Redesigning a minibinder for a Bacteroides DUF3168 protein

The target is a DUF3168 domain-containing protein from Bacteroides.

Target sequence: MKYSDYAIMNDMRATLLADGRIKDLIGEKISPIIIPGETEGDAVYYGSYGLKSEHTKHGIYSYSMHVAYSVVSDDCDRMNEIAWLIVEALSGEFETPHIRVSVEDKDEMSQDGKFIKSIDFLVTW

Starting binder sequence: SEKERRRRSLIRQAEDLIEQAEGLADEVDEAAKITGDEEAWIKLARKIVRLMVALIVVNNGLAQ

Every structure and binding outcome here is a computed prediction, not a laboratory measurement.

The starting binder is the first template, the design on which replacements are made. Its Ile42 rests against the target's Tyr49 and His66, its Arg50 forms salt bridges with target Asp105, Asp107 and Asp120, and its Val57 nestles among target Val72, Gln111, Lys114 and Ile116. Weaker or stronger: the binder with Ile42→Thr, Arg50→Gln and Val57→Ser, all in its second helix? Much weaker, the prediction says. No reliable bound structure emerges, so one can only guess that losing a charge and two hydrophobic side chains removes too much grip.

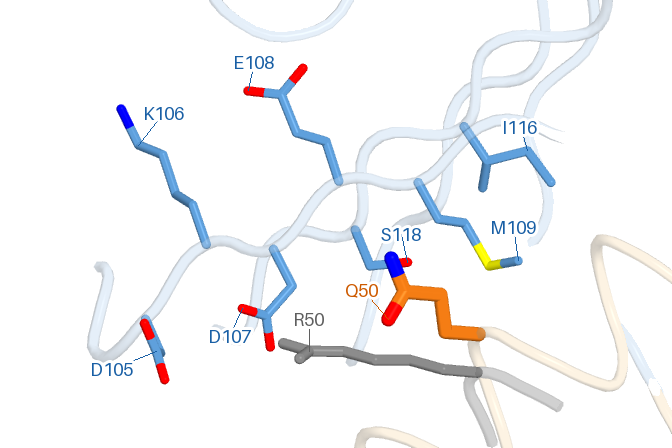
Arg50→Gln near target Asp105, Asp107 and Ser118, with the old side chain gray, the new one orange and target residues blue. Dashes in these pictures mark polar contacts in a single prediction; the description keeps to bonds found in a majority of the models.

The binder's Arg46 hydrogen-bonds to target Tyr49 and pairs with Glu104 and Asp120, while its Ile56 lies against target Ile33, Pro36 and Tyr45. Is Arg46→Thr with Ile56→Lys enhancing, neutral or detrimental? Strongly detrimental to predicted affinity. Again the binder cannot be placed with confidence. Plausibly an acidic patch loses its partner while a hydrophobic patch receives an unwelcome charge.

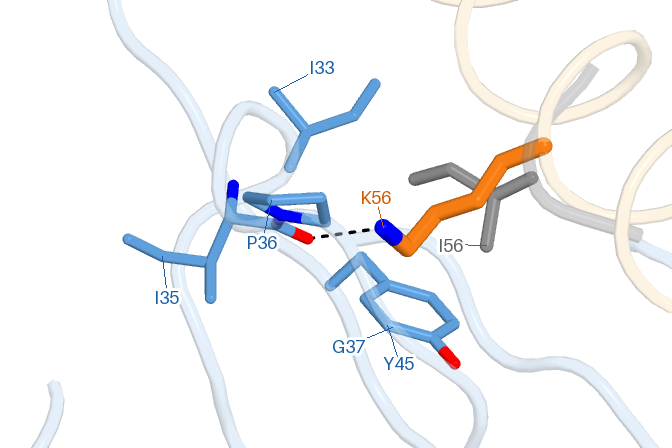
Ile56→Lys beside target Ile33, Pro36 and Tyr45.

Leu17, in the binder's first helix, only grazes target Gln111. Up, down or flat: where does binding go with Leu17→Phe plus Arg46→Glu, which reverses that salt-bridging arginine's charge? Far down in the model. There is no dependable complex to inspect, but the target's acidic residues would probably repel a glutamate.

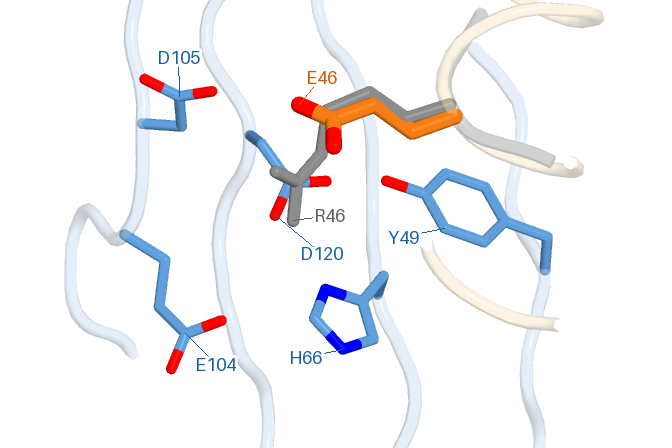
Arg46→Glu with target Tyr49, Glu104, Asp105 and Asp120.

The binder's Leu10 leans on target Asp112, and its Gln13 hydrogen-bonds to target Gln111 and Asp112. True or false: Leu10→Glu and Gln13→Leu, with Arg50→Met at the acidic patch, strengthen binding? False; predicted binding gets much weaker. Met50 finds hydrophobic company in target Met109 and Ile116, but Glu10 and Leu13 make no lasting contact. The binder also loses Arg6's salt bridge to target Asp112 and Arg46's hydrogen bond to target Tyr49. The first helix seems to have lost its hold.

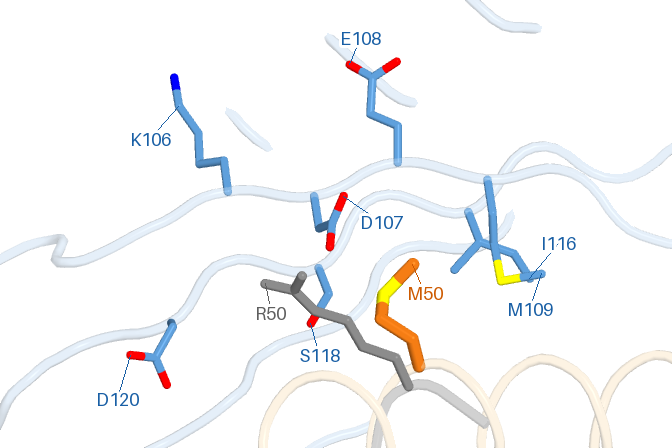
Arg50→Met among target Asp107, Met109, Ile116 and Ser118.

The binder's Leu10, Val49 and Met52 touch the target's Asp112, Tyr49 and Ile33, respectively. Is binding better after Leu10→Gly, Val49→Leu and Met52→Phe, or not? Not; it is predicted to be far worse. Leu49 and Phe52 keep their partners, and Leu49 also reaches target Ile33. However, Gly10 loses contact and the Arg6 salt bridge goes, perhaps because flexible glycine unsettles the first helix.

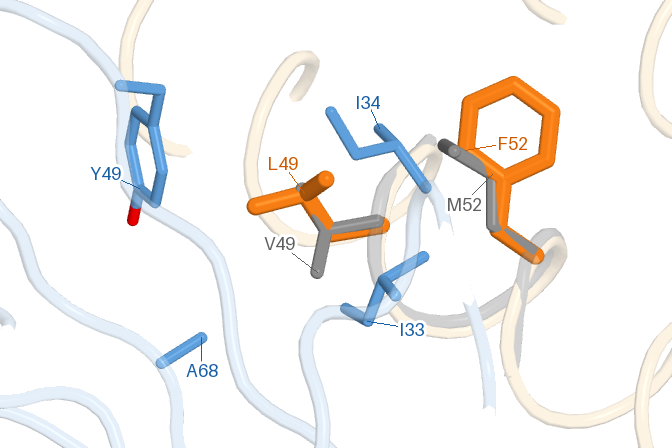
Val49→Leu and Met52→Phe with target Ile33 and Tyr49.

Leu10→Lys and Leu17→His put polar groups where the binder's leucines meet target Asp112 and brush Gln111. Would this variant bind less well than the template? Yes, far less well, by prediction. His17 gains a hydrogen bond to target Gln111, but Lys10 hardly reaches target Asp112, and the binder's Arg6 and Gln13 both lose their bonds to that aspartate. The new bond apparently cannot repay those losses.

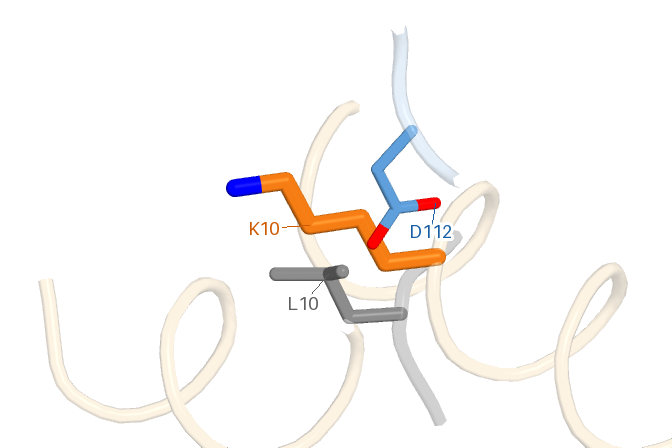
Leu10→Lys next to target Asp112.

The next step revisits the binder's Leu17, at the edge of target Gln111, and Arg46, paired with target Glu104 and Asp120. Weaker or stronger with Leu17→Ile and Arg46→Asn? Weaker, as modelled. Ile17 settles against target Gln111, and Asn46 hydrogen-bonds to target Asp105 and the Ser118 backbone. A short, neutral amide is probably a poor substitute for arginine's salt bridges, and the binder's Ile42 and Val49 also slip off target Tyr49.

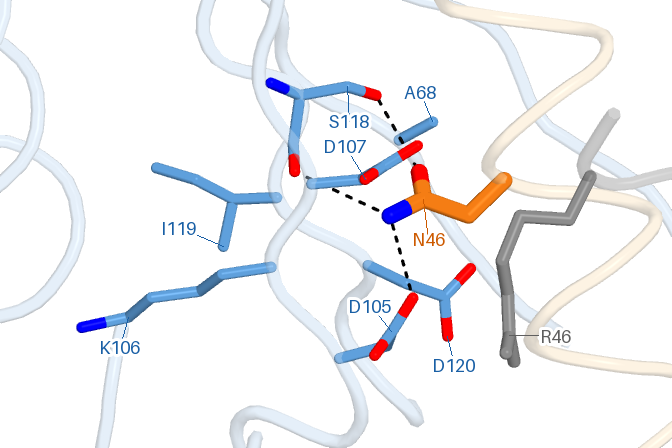
Arg46→Asn with target Asp105, Ser118 and Asp120.

At the same two sites, is Leu17→Val with Arg46→Phe enhancing, neutral or detrimental? Detrimental to computed affinity. Val17 merely skims target Gln111, while Phe46 spreads across target Tyr49, Ala68 and the acidic patch. The ring cannot form salt bridges, and the binder's Arg50 loses its own to target Asp105 and Asp120. Broad contact seems not to replace charge pairing here.

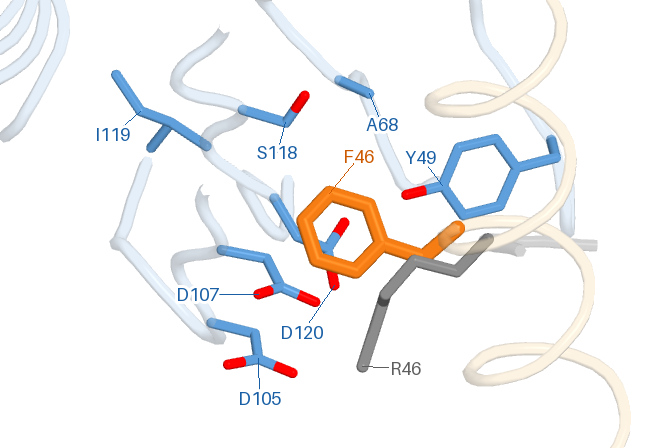
Arg46→Phe with target Tyr49, Ala68, Asp105 and Asp120.

The binder's Gln13 bonds to target Gln111 and Asp112, and its Glu38 pairs with target Lys52. Up, down or flat for the conservative replacements Gln13→Asn and Glu38→Gln? Predicted binding goes sharply down. The shorter Asn13 still bonds to target Asp112 but no longer to Gln111, neutral Gln38 gives up the lysine pairing, and the Arg6 salt bridge disappears. Lost reach, lost charge or both could be responsible.

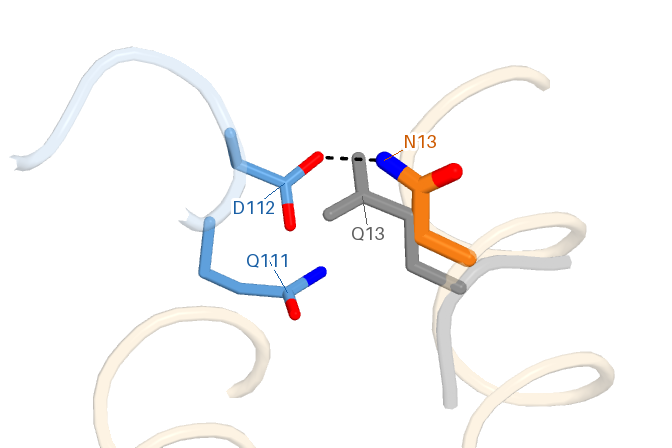
Gln13→Asn beside target Gln111 and Asp112.

Beyond the salt-bridging Arg50, the binder's Val53 contacts target Ile33, Ser70 and Ile116, its Ala54 meets target Gln111, and its Ile56 covers the patch around target Pro36. True or false: Arg50→Glu, Val53→Ser, Ala54→Arg and Ile56→Leu strengthen binding? False; modelled binding gets weaker. Ser53 and Arg54 hydrogen-bond to target Ser70 and Gln111, respectively, but Glu50 sits near the like-charged target Asp107, and positions 53 and 56 both leave target Ile33. Repulsion and lost hydrophobic contact likely outweigh the new bonds.

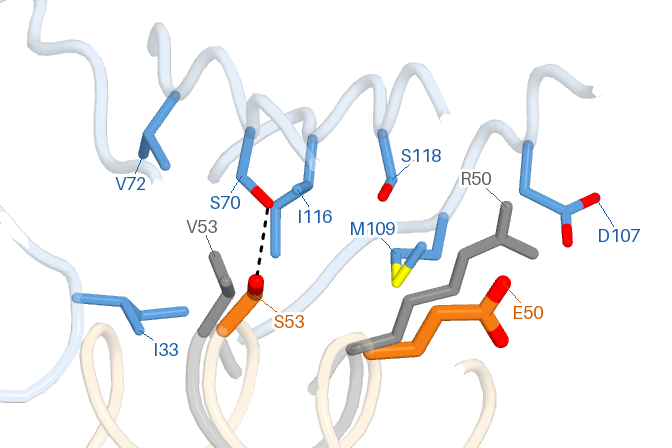
Arg50→Glu and Val53→Ser with target Ile33, Ser70, Asp107 and Met109.

Neither Ser9 nor Ala31 in the binder's first helix touches the target consistently. Is binding better after Ser9→Asp and Ala31→Ile, or not? Better, the prediction says, and this design becomes the template. The contacts do not explain it: Ile31 stays off the target, Asp9 lies near the similarly negative target Asp112, and the binder's Leu10 loosens from that residue.

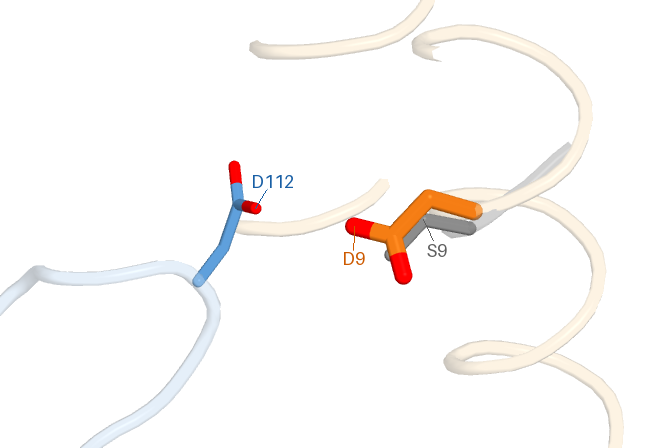
Ser9→Asp near target Asp112.

The binder's Ala45 sits against target Tyr49, while its Leu44 and Gly61 have no regular partner. Would Leu44→Lys, Ala45→Ser and Gly61→Ala make it bind less well? No, it is predicted to bind better, and all three join the template. Ser45 keeps the tyrosine contact, Lys44 stays clear, and Ala61 brushes target Asp112. The binder's Trp41, Arg46 and Asn60 gain interactions with target Gly50, Tyr49 and Thr39, respectively, though its Gln13 loses a bond to the target backbone. Alanine may steady the helix better than glycine, but no single replacement can take the credit.

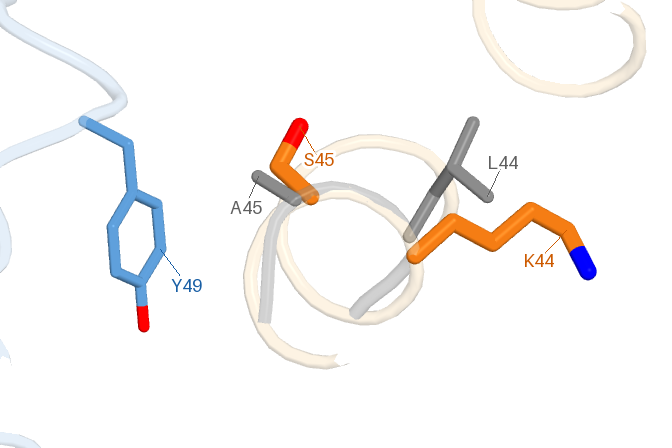
Ala45→Ser and Leu44→Lys with target Tyr49.

The binder's Arg46 now pairs with target Glu104, Asp105 and Asp120. Its Leu10 grazes target Asp112, and its Met52 and Ala54 touch target Ile33 and Gln111. Weaker or stronger with Leu10→Lys, Arg46→Glu, Met52→Leu and Ala54→Arg? Much weaker in the model. Leu52 holds its contact and Arg54 bonds to target Gln111. Lys10 pairs with target Asp112, but Arg6 and Gln13 lose their bonds there. Glu46 faces target Asp105 and Asp120, a likely source of repulsion.

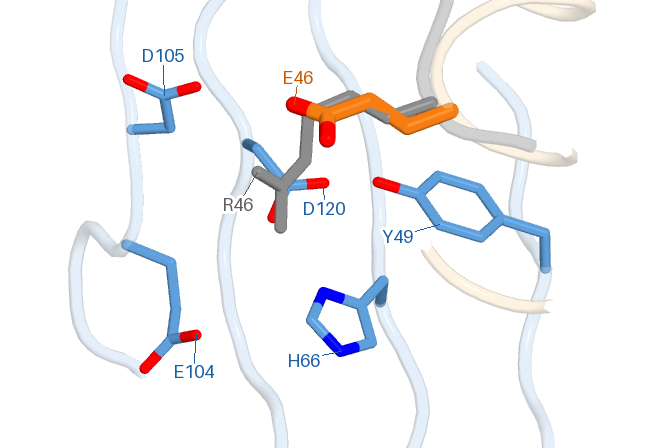
Arg46→Glu among target Tyr49, His66, Glu104, Asp105 and Asp120.

The binder's Ile42 still contacts target Tyr49 and His66, its Arg46 the acidic patch, and its Ala54 target Gln111. Are Ile42→Val, Arg46→Met and Ala54→Val together enhancing, neutral or detrimental? Severely detrimental to expected affinity, with no trustworthy bound arrangement. Methionine is long but uncharged, so the missing salt bridges are a reasonable suspect.

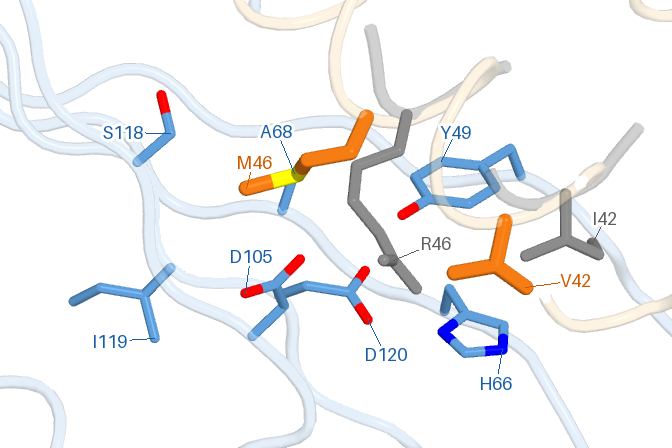
Arg46→Met and Ile42→Val with target Tyr49, His66, Asp105 and Asp120.

The binder's Ala21 and Gly23 lack stable target contacts, its Arg50 pairs with the target's aspartates, and its Met52 touches target Ile33. Up, down or flat with Ala21→Leu, Gly23→Glu, Arg50→Tyr and Met52→Glu? Predicted binding goes up, making this the template. Tyr50 hydrogen-bonds to target Asp105 and lies against Asp107, Met109 and Ser118. Glu52 keeps target Ile33, and the binder's Val53 gains target Tyr45, although Ile42 loses its contacts. Tyrosine may suit this mixed polar and hydrophobic surface, but the first-helix replacements could also help by stabilizing the fold.

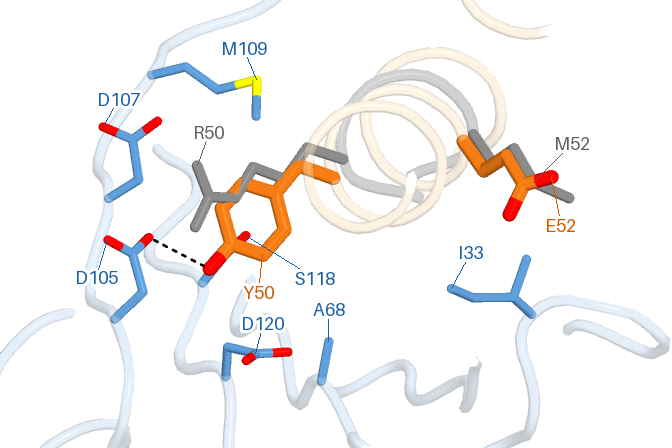
Arg50→Tyr and Met52→Glu with target Ile33, Asp105, Asp107 and Met109.

In this template, Arg46 bonds to target Tyr49 and Asp120, Val53 contacts target Ile33, Tyr45 and Ser70, and Ala54 meets target Gln111. True or false: Arg46→Ile, Val53→Thr and Ala54→Glu strengthen binding? False; computed binding is far weaker. Ile46 touches target Asp120 without a salt bridge, Thr53 bonds to target Ser70 but leaves Ile33 and Tyr45, and Glu54 shifts to target Ile116. The binder's Gln13 also releases target Asp112. The likely trouble is a hydrophobic group facing acids and a polar one where valine fitted.

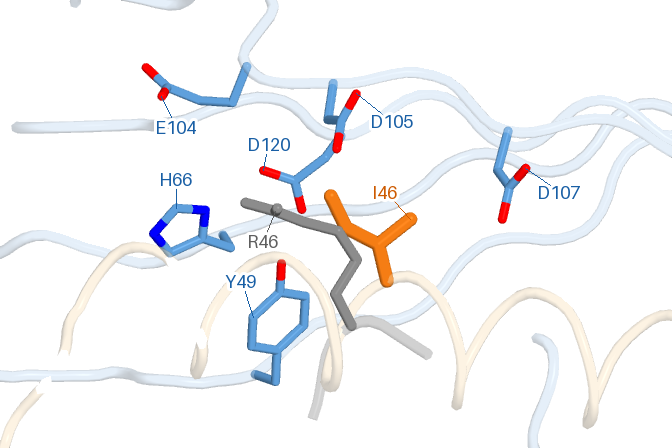
Arg46→Ile with target Tyr49, Asp105 and Asp120.

The binder's Ile34 has no persistent partner, its Ser45 touches target Tyr49, and its Tyr50 bonds to target Asp105. Is binding better after Ile34→Tyr, Ser45→Val and Tyr50→Leu, or not? Not better; it is predicted to be about the same, so the template stays. Tyr34 remains uninvolved, Val45 keeps its contact, and Leu50 lies along target Asp107, Glu108, Met109 and Ile116. The binder's Arg46 trades target Tyr49 for a salt bridge with Asp105, so gains and losses may cancel.

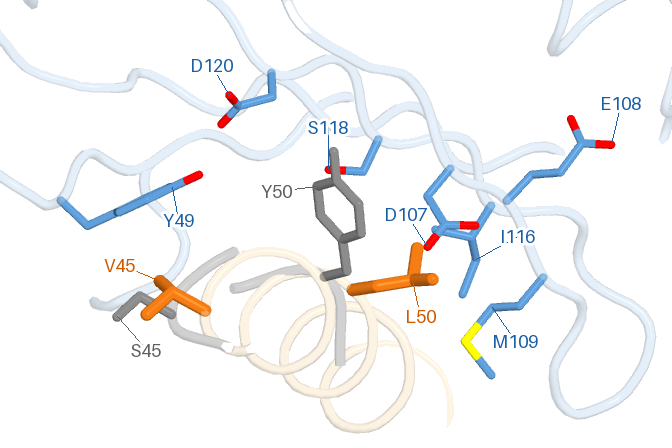
Tyr50→Leu and Ser45→Val with target Tyr49, Asp107, Met109 and Ile116.

The binder's Leu10 skims target Asp112, its Glu38 pairs with target Lys52, and its Ala54 rests on target Gln111. Would the variant with Leu10→Met, Glu38→Arg and Ala54→Gln bind less well than the template? Yes, far less well, according to the model. Met10 stays marginal and Gln54 moves to target Met109. Arg38 bonds to the target's Gly50 backbone but brings a positive charge close to Lys52. That repulsion may contribute, as may the binder's Arg6 and Gln13 losing their bonds to target Asp112.

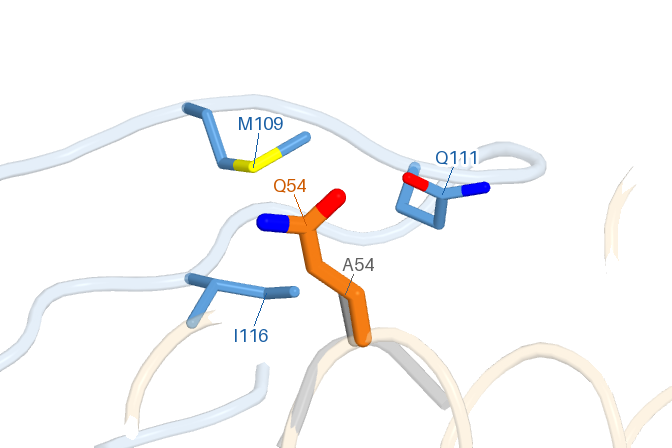
Ala54→Gln with target Met109, Gln111 and Ile116.

The best design, predicted to bind far better than the start and with a confidently modelled interface, carries Ser9→Asp, Ala21→Leu, Gly23→Glu, Ala31→Ile, Leu44→Lys, Ala45→Ser, Arg50→Tyr, Met52→Glu and Gly61→Ala.

Final binder sequence: SEKERRRRDLIRQAEDLIEQLEELADEVDEIAKITGDEEAWIKKSRKIVYLEVALIVVNNALAQ

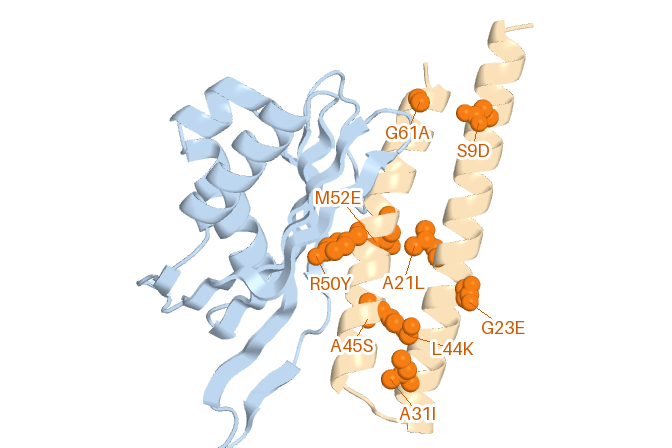
The final complex, with the target pale blue, the binder pale orange and side chains that differ from the start as orange spheres.

What does this target want? The predictions favor a helix laid across its strands, with arginine at binder position 46 facing target Asp120 and its acidic neighbors. Every step that replaces this arginine fares worse, though none changes it alone. Position 50 needs no positive charge: tyrosine and leucine both serve in the leading designs, each reaching target Met109. Hydrophobic residues are favored at binder positions 53, 56 and 57, against target Ile33, Pro36, Tyr45 and Val72.

At the edges, the predictions favor binder Glu38 opposite target Lys52, and binder Arg6 and Gln13 bonded to target Asp112. Every step in which the Arg6 salt bridge is seen to break comes with a large predicted loss. They argue against placing acids at positions 46 and 50, placing a positive charge at 38 or 56, and trading salt bridges at 46 or hydrophobic contact at 53 for new hydrogen bonds.